# Side-chain substitutions in a minibinder against a CBS domain protein

The target is a CBS domain containing membrane protein from Eubacteriales, and the sequence here may be just one of its domains. The site is a largely helical surface near the end of the chain, with nonpolar side chains bordered by charged ones.

Target: MNILFFLTPKIEVAYIFDTFTVRQALETLKKRGFSAIPMIDKNGKYIGTVTEGDLLWYVLEHREDDPENFDKVKIKQIVRRKNHCAVRADKKIEELVDLVKNQNFVPVLDDDDRFIGIVTRRVIMQYCTEAMVPNSKGKAIV

Starting binder: MTKEEKKKLKRLALKLIIAILASEGMSFKTKEDFIRVFYENSGDIDVSEEQVLALADEVFKLKKEQ

This is the structural model for those sequences.
């Protein structure tokens, strides 16, 4: 079974550009209520994942700096503490077992390393539960 | 899908479910623990309570094979 079966496509996923400022990233996470967000470059290639923790530690370590620096420092310049490993779209779902142990979502890349979406623990749980114990009444609609 | 292909899919699905639920050091020794951990980690997924109860039965049935 291919990883694309679990894909939440890019059009349905919130992401930021690596040229976002620290303030823009903070406001995006706050507005969306997310704890982490994928970051891509201008060519759509996956750069990494920014977390609330990354931003929290940046803000605390720079609390004596001019607050206007939040409008100048690019998000790609800050230290990221977690590694959100991506997976290629042509891989099998077996590749997800080790990744989901450590990541709430797994970025998915095409053959050109472009970000095409994510696989979340929630989507995996839903499909795997249906595979184990199909609902004979009130089935999920396609 | 053959009988063997269904069996392989169920085993892989079980591994994925357990990997997700065991992450962050979570454990479940009873069906009641499994159900609690499942809902704490699955949020609002589109599955019925009956499916979750049946899933718990399958998980503990398969763990017995060890």
């Amino acid at each position: 079974m291919n990883i694309l079966f679990f894909l939440t496509p890019k059009i349905e996923v919130a992401y930021i550009f690596d040229t976002f400022t620290v303030r823009q990233a903070l406001e995006t996470l706050k507005k969306r209520g997310f704890s982490a967000i994928p970051m891509i470059d201008k060519n759509g290639k996956y750069i990494g994942t920014v977390t609330e923790g990354d931003l929290l530690w940046y803000v605390l370590e720079h609390r004596e700096d001019d607050p206007e620096n939040f409008d100048k420092v690019k998000i790609k310049q800050i230290v990221r503490r977690k590694n959100h490993c991506a997976v290629r779209a042509d891989k099998k779902i077996e590749e997800l077992v080790d990744l989901v142990k450590n990541q709430n979502f797994v970025p998915v890349l095409d053959d050109d390393d472009r970000f095409i979406g994510i696989v979340t623990r929630r989507v995996i749980m839903q499909y795997c539960t249906e595979a184990m114990v199909p609902n004979s009444k009130g089935k999920a609609i396609v | 899908m053959t009988k063997e292909e269904k069996k392989k899919l169920k085993r892989l699905a079980l591994k994925l479910i357990i990997a997700i639920l065991a992450s962050e050091g979570m454990s479940f020794k009873t069906k009641e623990d499994f159900i609690r951990v499942f809902y704490e980690n699955s949020g609002d997924i589109d599955v019925s309570e009956e499916q979750v109860l049946a899933l718990a039965d399958e998980v503990f049935k398969l763990k017995k094979e060890q």

The 66-residue binder lays its first helix across the site, with further contacts from its second helix, a loop and its third helix. All structures and binding outcomes here are computed, and none has been measured. Each mutant is built on and compared with the incumbent, the best design so far.

## Leu16Val + Ala54Asn

Leu16Val + Ala54Asn leaves a weaker predicted binder. In the starting design, Leu16 of the first helix nestles among target Leu96, Val97, Ile124 and Cys128, while Ala54 of the third meets target Val133. The mutant cannot be placed reliably, so its contacts are unknown. Valine may be too short, or asparagine too polar for its neighbor.

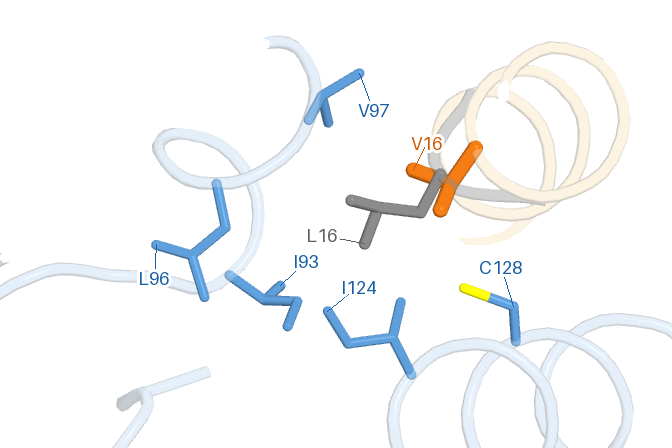
Leu16Val near target Leu96, Val97, Ile124 and Cys128, with the old side chain gray, the new one orange and target residues blue. The close-ups each come from a single predicted structure, whose polar contacts are dashed; some don't hold up in repeat predictions, and the text doesn't count them.

## Lys10Gln + Arg11Asn

For Lys10Gln + Arg11Asn, predicted binding is lower. Binder Lys10 rests against target Met132, whereas Arg11 has no consistent partner. The mutant's position is uncertain and contacts explain little, though asparagine's poor helix propensity could matter.

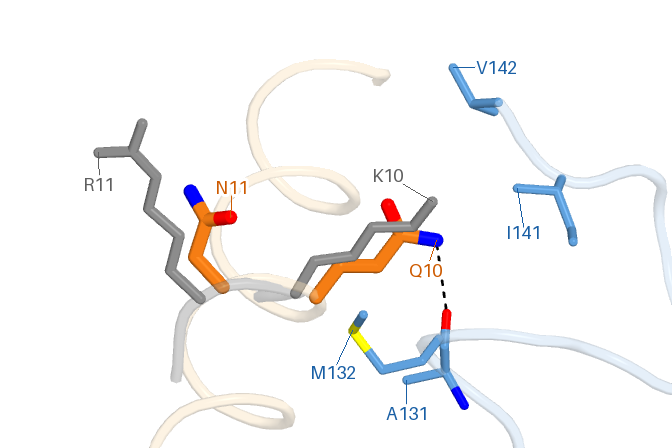
Lys10Gln + Arg11Asn near target Ala131, Met132, Ile141 and Val142.

## Ile17Val + Leu62Val

Compared with the incumbent, Ile17Val + Leu62Val produces looser predicted binding. Binder Ile17 covers target Met125 and Cys128, and Leu62 only grazes target Met132. No dependable complex emerges. Each substitution removes a carbon, which may loosen the interface or the binder's own fold.

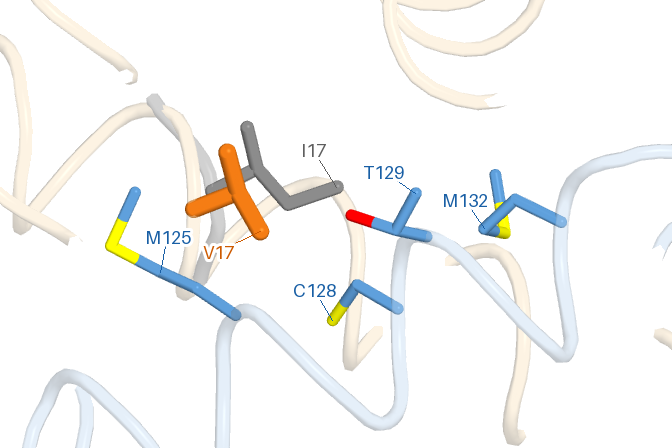
Ile17Val near target Met125, Cys128, Thr129 and Met132.

## Ile20Thr + Leu55Lys

The takeaway for Ile20Thr + Leu55Lys is that predicted binding deteriorates sharply. Binder Ile20 sits among target Val100, Arg121, Ile124 and Met125, and Leu55 lies against target Thr129 and Met132. The mutant has no trustworthy placement. Putting a hydroxyl and a charge where two hydrocarbon side chains were is a plausible cause.

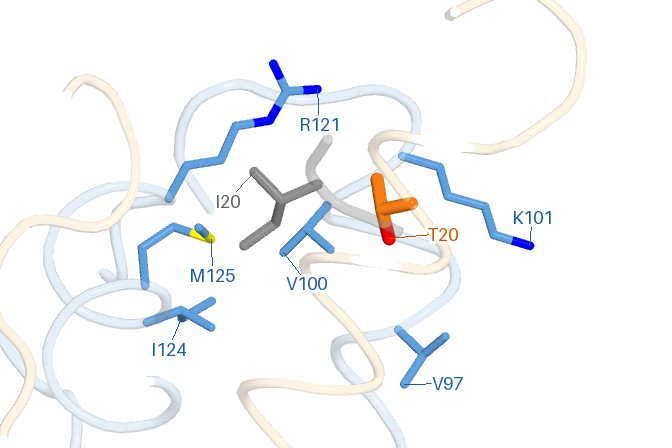
Ile20Thr, overlaid on the earlier design's pose, near target Val100, Arg121, Ile124 and Met125.

## Ala13Leu + Ala54Val

The modelled grip of Ala13Leu + Ala54Val is about as tight as before. Binder Ala13 touches target Cys128 and Met132, and leucine adds Tyr127. Val54 gives up alanine's contact with target Val133 and merely brushes Met132, while binder Gln51 loses its hydrogen bond to target Glu130. Gains and losses may cancel, and the starting design stays the incumbent.

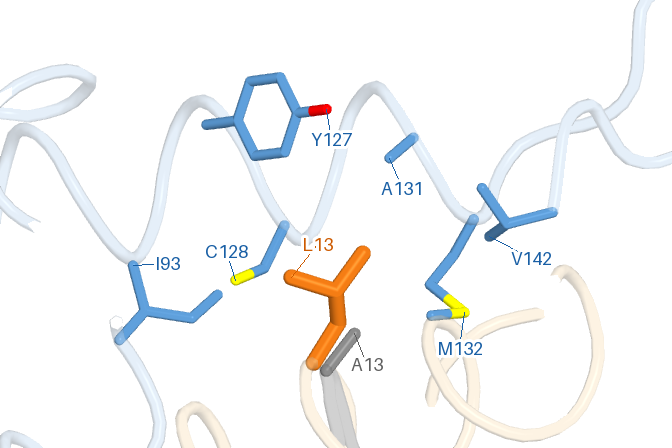
Ala13Leu near target Tyr127, Cys128 and Met132.

## Asp44Tyr + Gln51Val

Asp44Tyr + Gln51Val gives a binder predicted to be weaker. In the binder's loop, Asp44 hardly reaches target Arg122, but Gln51 in the third helix hydrogen-bonds to target Glu130 and the backbone of Val133. Valine's side chain can make neither bond. That may contribute, although the mutant's arrangement is unresolved.

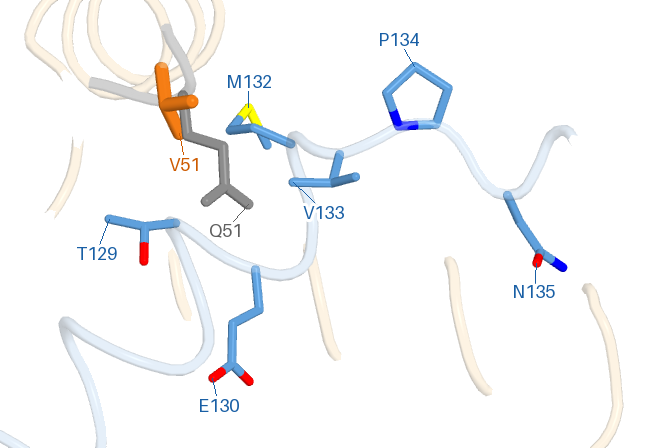
Gln51Val near target Glu130, Val133 and Asn135.

## Ile17Arg + Phe38Asn

For Ile17Arg + Phe38Asn, computed binding is much lower. Binder Ile17 and the second helix's Phe38 both lean on target Met125. No credible complex is found for the mutant. A charge and a small amide probably make poor partners for methionine, and losing phenylalanine may also unsettle the binder's core.

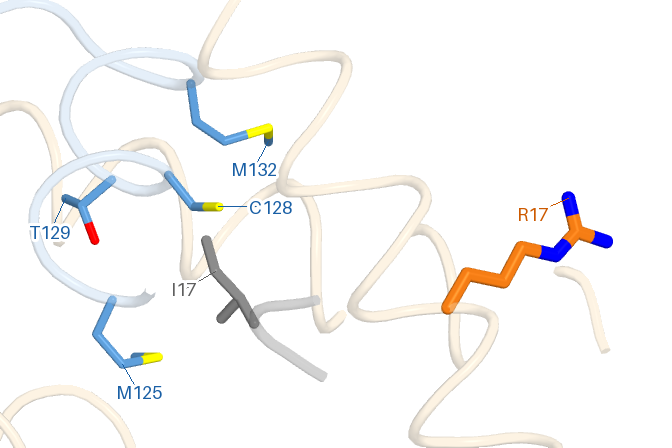
Ile17Arg, overlaid on the earlier design's pose, near target Met125 and Cys128.

## Ile17Leu + Ser48Pro

Against the incumbent, Ile17Leu + Ser48Pro produces roughly equivalent predicted binding, and is not carried forward. Leu17 keeps isoleucine's contacts with target Met125 and Cys128, while Pro48 loses serine's faint touch on target Asn135. Alongside the valine and arginine mutants, this suggests that position 17 suits a nonpolar side chain of isoleucine's size, with either branching pattern.

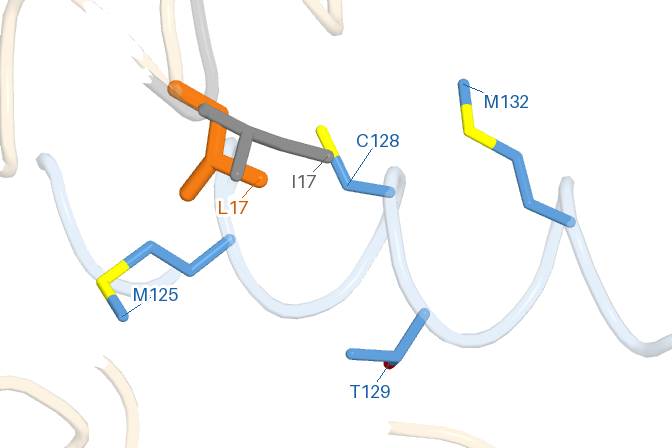
Ile17Leu near target Met125 and Cys128.

## Ala13Phe + Ser48Gln

With Ala13Phe + Ser48Gln, predicted binding improves greatly. Where alanine reaches only target Cys128 and Met132, phenylalanine also meets target Met1, Ile93, Tyr127, Ala131 and Val142. Binder Leu9 and Lys10 pick up Val142 too. Gln48, like serine, just skims target Asn135.

The ring appears to fill a broad nonpolar hollow that leucine only partly occupies. It is the likelier source of the gain, though neither substitution is tested alone. This mutant becomes the incumbent.

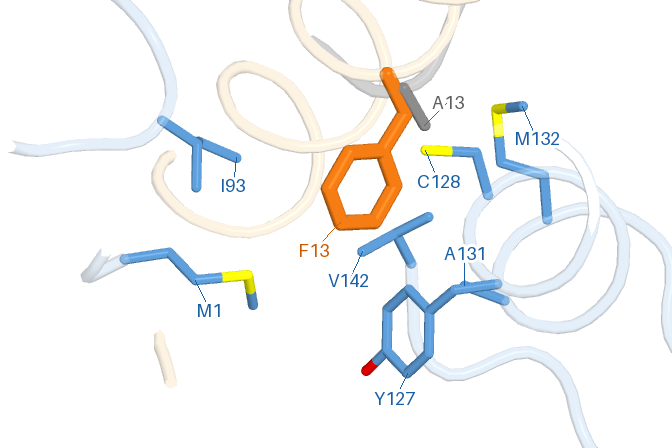
Ala13Phe among target Met1, Ile93, Tyr127, Cys128, Ala131, Met132 and Val142.

## Ser23Gly + Val47Leu

The predicted grip of Ser23Gly + Val47Leu is tighter than before. Glycine gives up serine's packing against target Lys101 and hydrogen bond to target Arg121. In the loop, Leu47 trades valine's contact with target Thr129 for glancing ones. These local changes do not explain the gain, but a small repositioning might: binder Leu16, Ile17 and Glu24 gain target Cys128, Thr129 and Arg121, respectively, as some loop contacts lapse. Both substitutions join the incumbent.

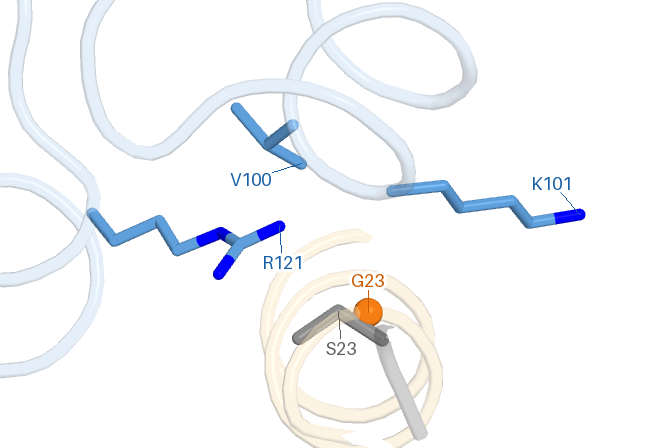
Ser23Gly near target Val100, Lys101 and Arg121.

## Lys6Gly + Leu16Met

Lys6Gly + Leu16Met leaves the binder weaker in the prediction. Met16 keeps leucine's partners and adds target Ile93, while Gly6 loses most of lysine's contact with target Val142. Binder Glu24 also stops packing against target Arg121. Methionine's flexibility or glycine's tendency to loosen a helix could outweigh the added contact.

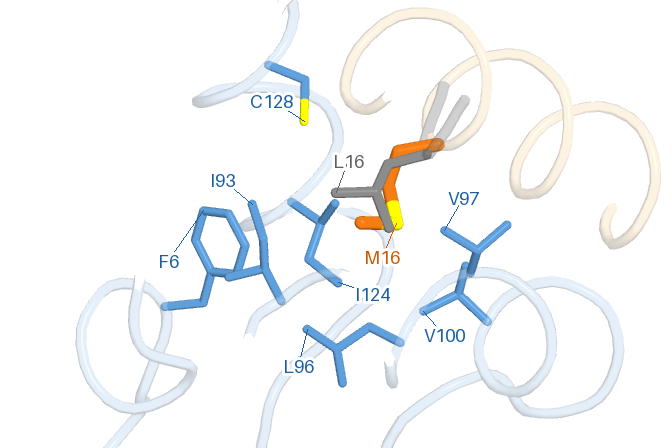
Leu16Met near target Ile93, Leu96, Val97, Ile124 and Cys128.

## Phe13Lys + Glu24Gln

For Phe13Lys + Glu24Gln, predicted binding is far lower. Of the ring's target partners, lysine retains only Tyr127 and Cys128, and it brings a charge to a nonpolar hollow. Neutral Gln24 cannot keep glutamate's salt bridge to target Arg121 and scarcely touches it. Either loss, or both, could account for the drop.

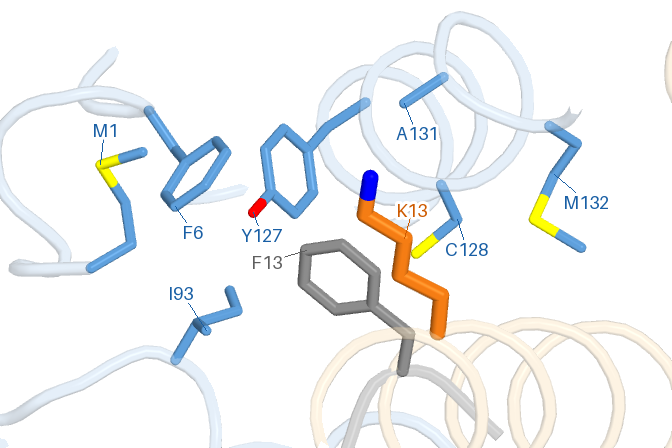
Phe13Lys near target Ile93, Tyr127, Cys128 and Met132.

## Leu14Pro + Leu55Tyr

Relative to the incumbent, Leu14Pro + Leu55Tyr produces much looser modelled binding. Both binder leucines lie against target Met132, and Leu55 also meets target Thr129. The mutant finds no convincing position. Proline lacks the backbone hydrogen-bond donor a helix needs, and tyrosine may be too bulky or polar at position 55.

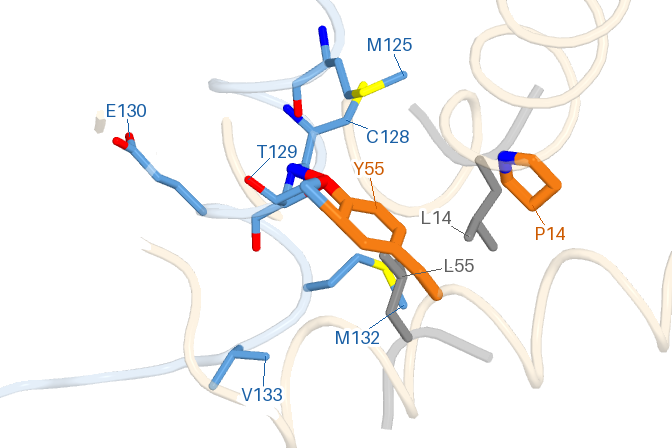
Leu14Pro + Leu55Tyr near target Thr129, Met132 and Val133.

## Ala22Glu + Asn41Asp

The takeaway for Ala22Glu + Asn41Asp is that predicted binding improves. Binder Ala22 has no lasting contact, and glutamate just reaches target Lys101. In the second helix, Asp41 loses the backbone hydrogen bond between Asn41 and target Arg122, and only brushes target Met125. The contacts alone do not explain the result, but added negative charge may complement the target's nearby lysine and arginines. This mutant is the new incumbent.

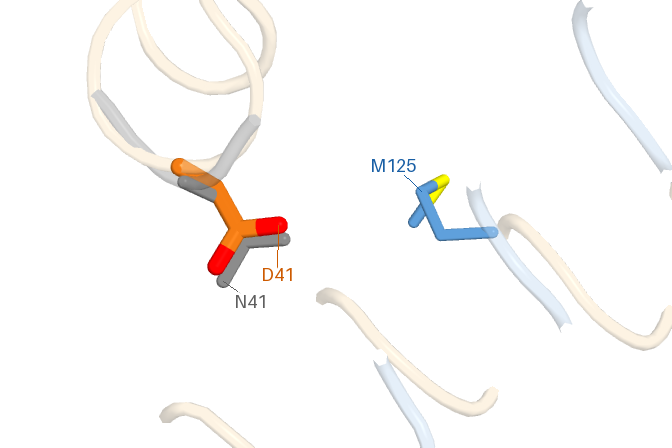
Asn41Asp near target Met125.

## Leu16Ile + Ala19Gln

The computed grip of Leu16Ile + Ala19Gln is looser than before. Gln19 keeps alanine's contacts with target Val97 and Lys101, adding hydrogen bonds to target Asp98 and the backbone of Val97. Ile16 gains target Ile93 but loses Leu96 and Ile124. Leucine's shape may matter more than the new bonds, which would fit the valine and methionine mutants too.

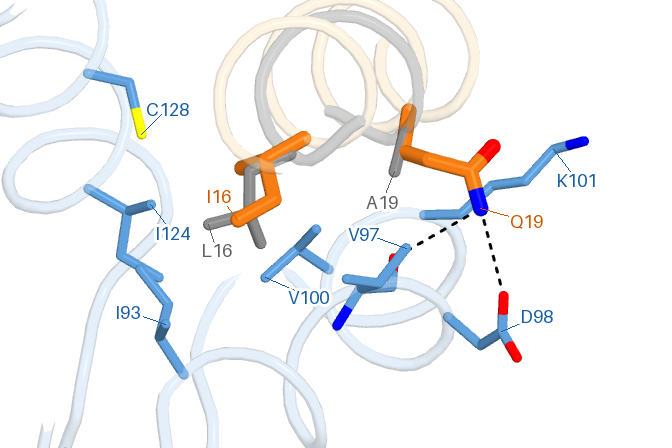
Leu16Ile + Ala19Gln near target Ile93, Val97, Asp98, Lys101 and Ile124.

## Phe38His + Asp46Lys

Phe38His + Asp46Lys leaves a far weaker predicted binder. Binder Phe38 by now rests on target Thr129, a contact histidine loses. Neither aspartate nor lysine at position 46 engages the target consistently, yet the salt bridge from binder Glu24 to target Arg121 disappears. A more polar ring may disturb the binder's fold, or the charge reversal may be unfavorable near the target's arginines.

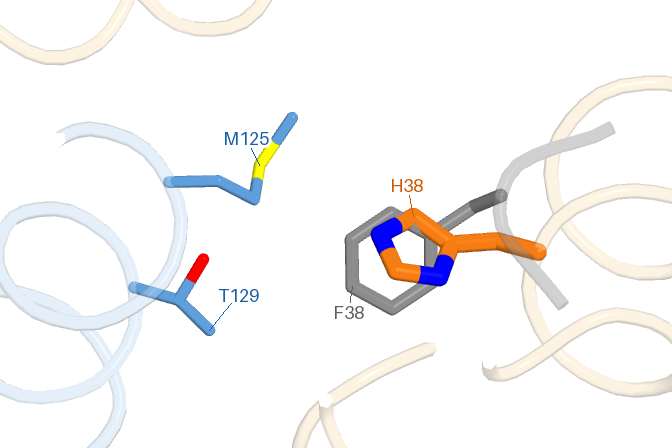
Phe38His near target Met125 and Thr129.

## What the target asks of a binder

The best design carries Ala13Phe + Ala22Glu + Ser23Gly + Asn41Asp + Val47Leu + Ser48Gln. It is predicted to bind far better than the starting design, with a confidently modelled interface.

Final binder: MTKEEKKKLKRLFLKLIIAILEGEGMSFKTKEDFIRVFYEDSGDIDLQEEQVLALADEVFKLKKEQ

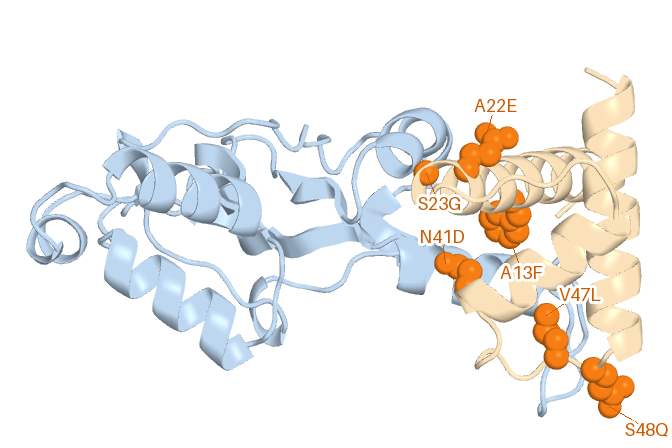
The final complex, with the target pale blue, the binder pale orange and side chains that differ from the start as orange spheres.

Because substitutions come in pairs, preferences at single positions are inferences. The predictions favor a nonpolar face on the binder's first helix: phenylalanine at 13 for the hollow around target Tyr127, Cys128 and Met132, leucine at 16 against target Leu96 and Ile124, isoleucine or leucine at 17, and isoleucine at 20 beside target Val100 and Met125. Binder Leu14, Phe38 and Leu55 appear worth keeping in support.

At the rim, they favor acidic side chains. Binder Glu24 and Asp44 form salt bridges with target Arg121 and Arg122, respectively, and Glu22 and Asp41 may add attraction. The predictions argue against polar or positively charged residues on the nonpolar face, shortening the side chains at 16 and 17, and placing proline or glycine in the early part of the first helix.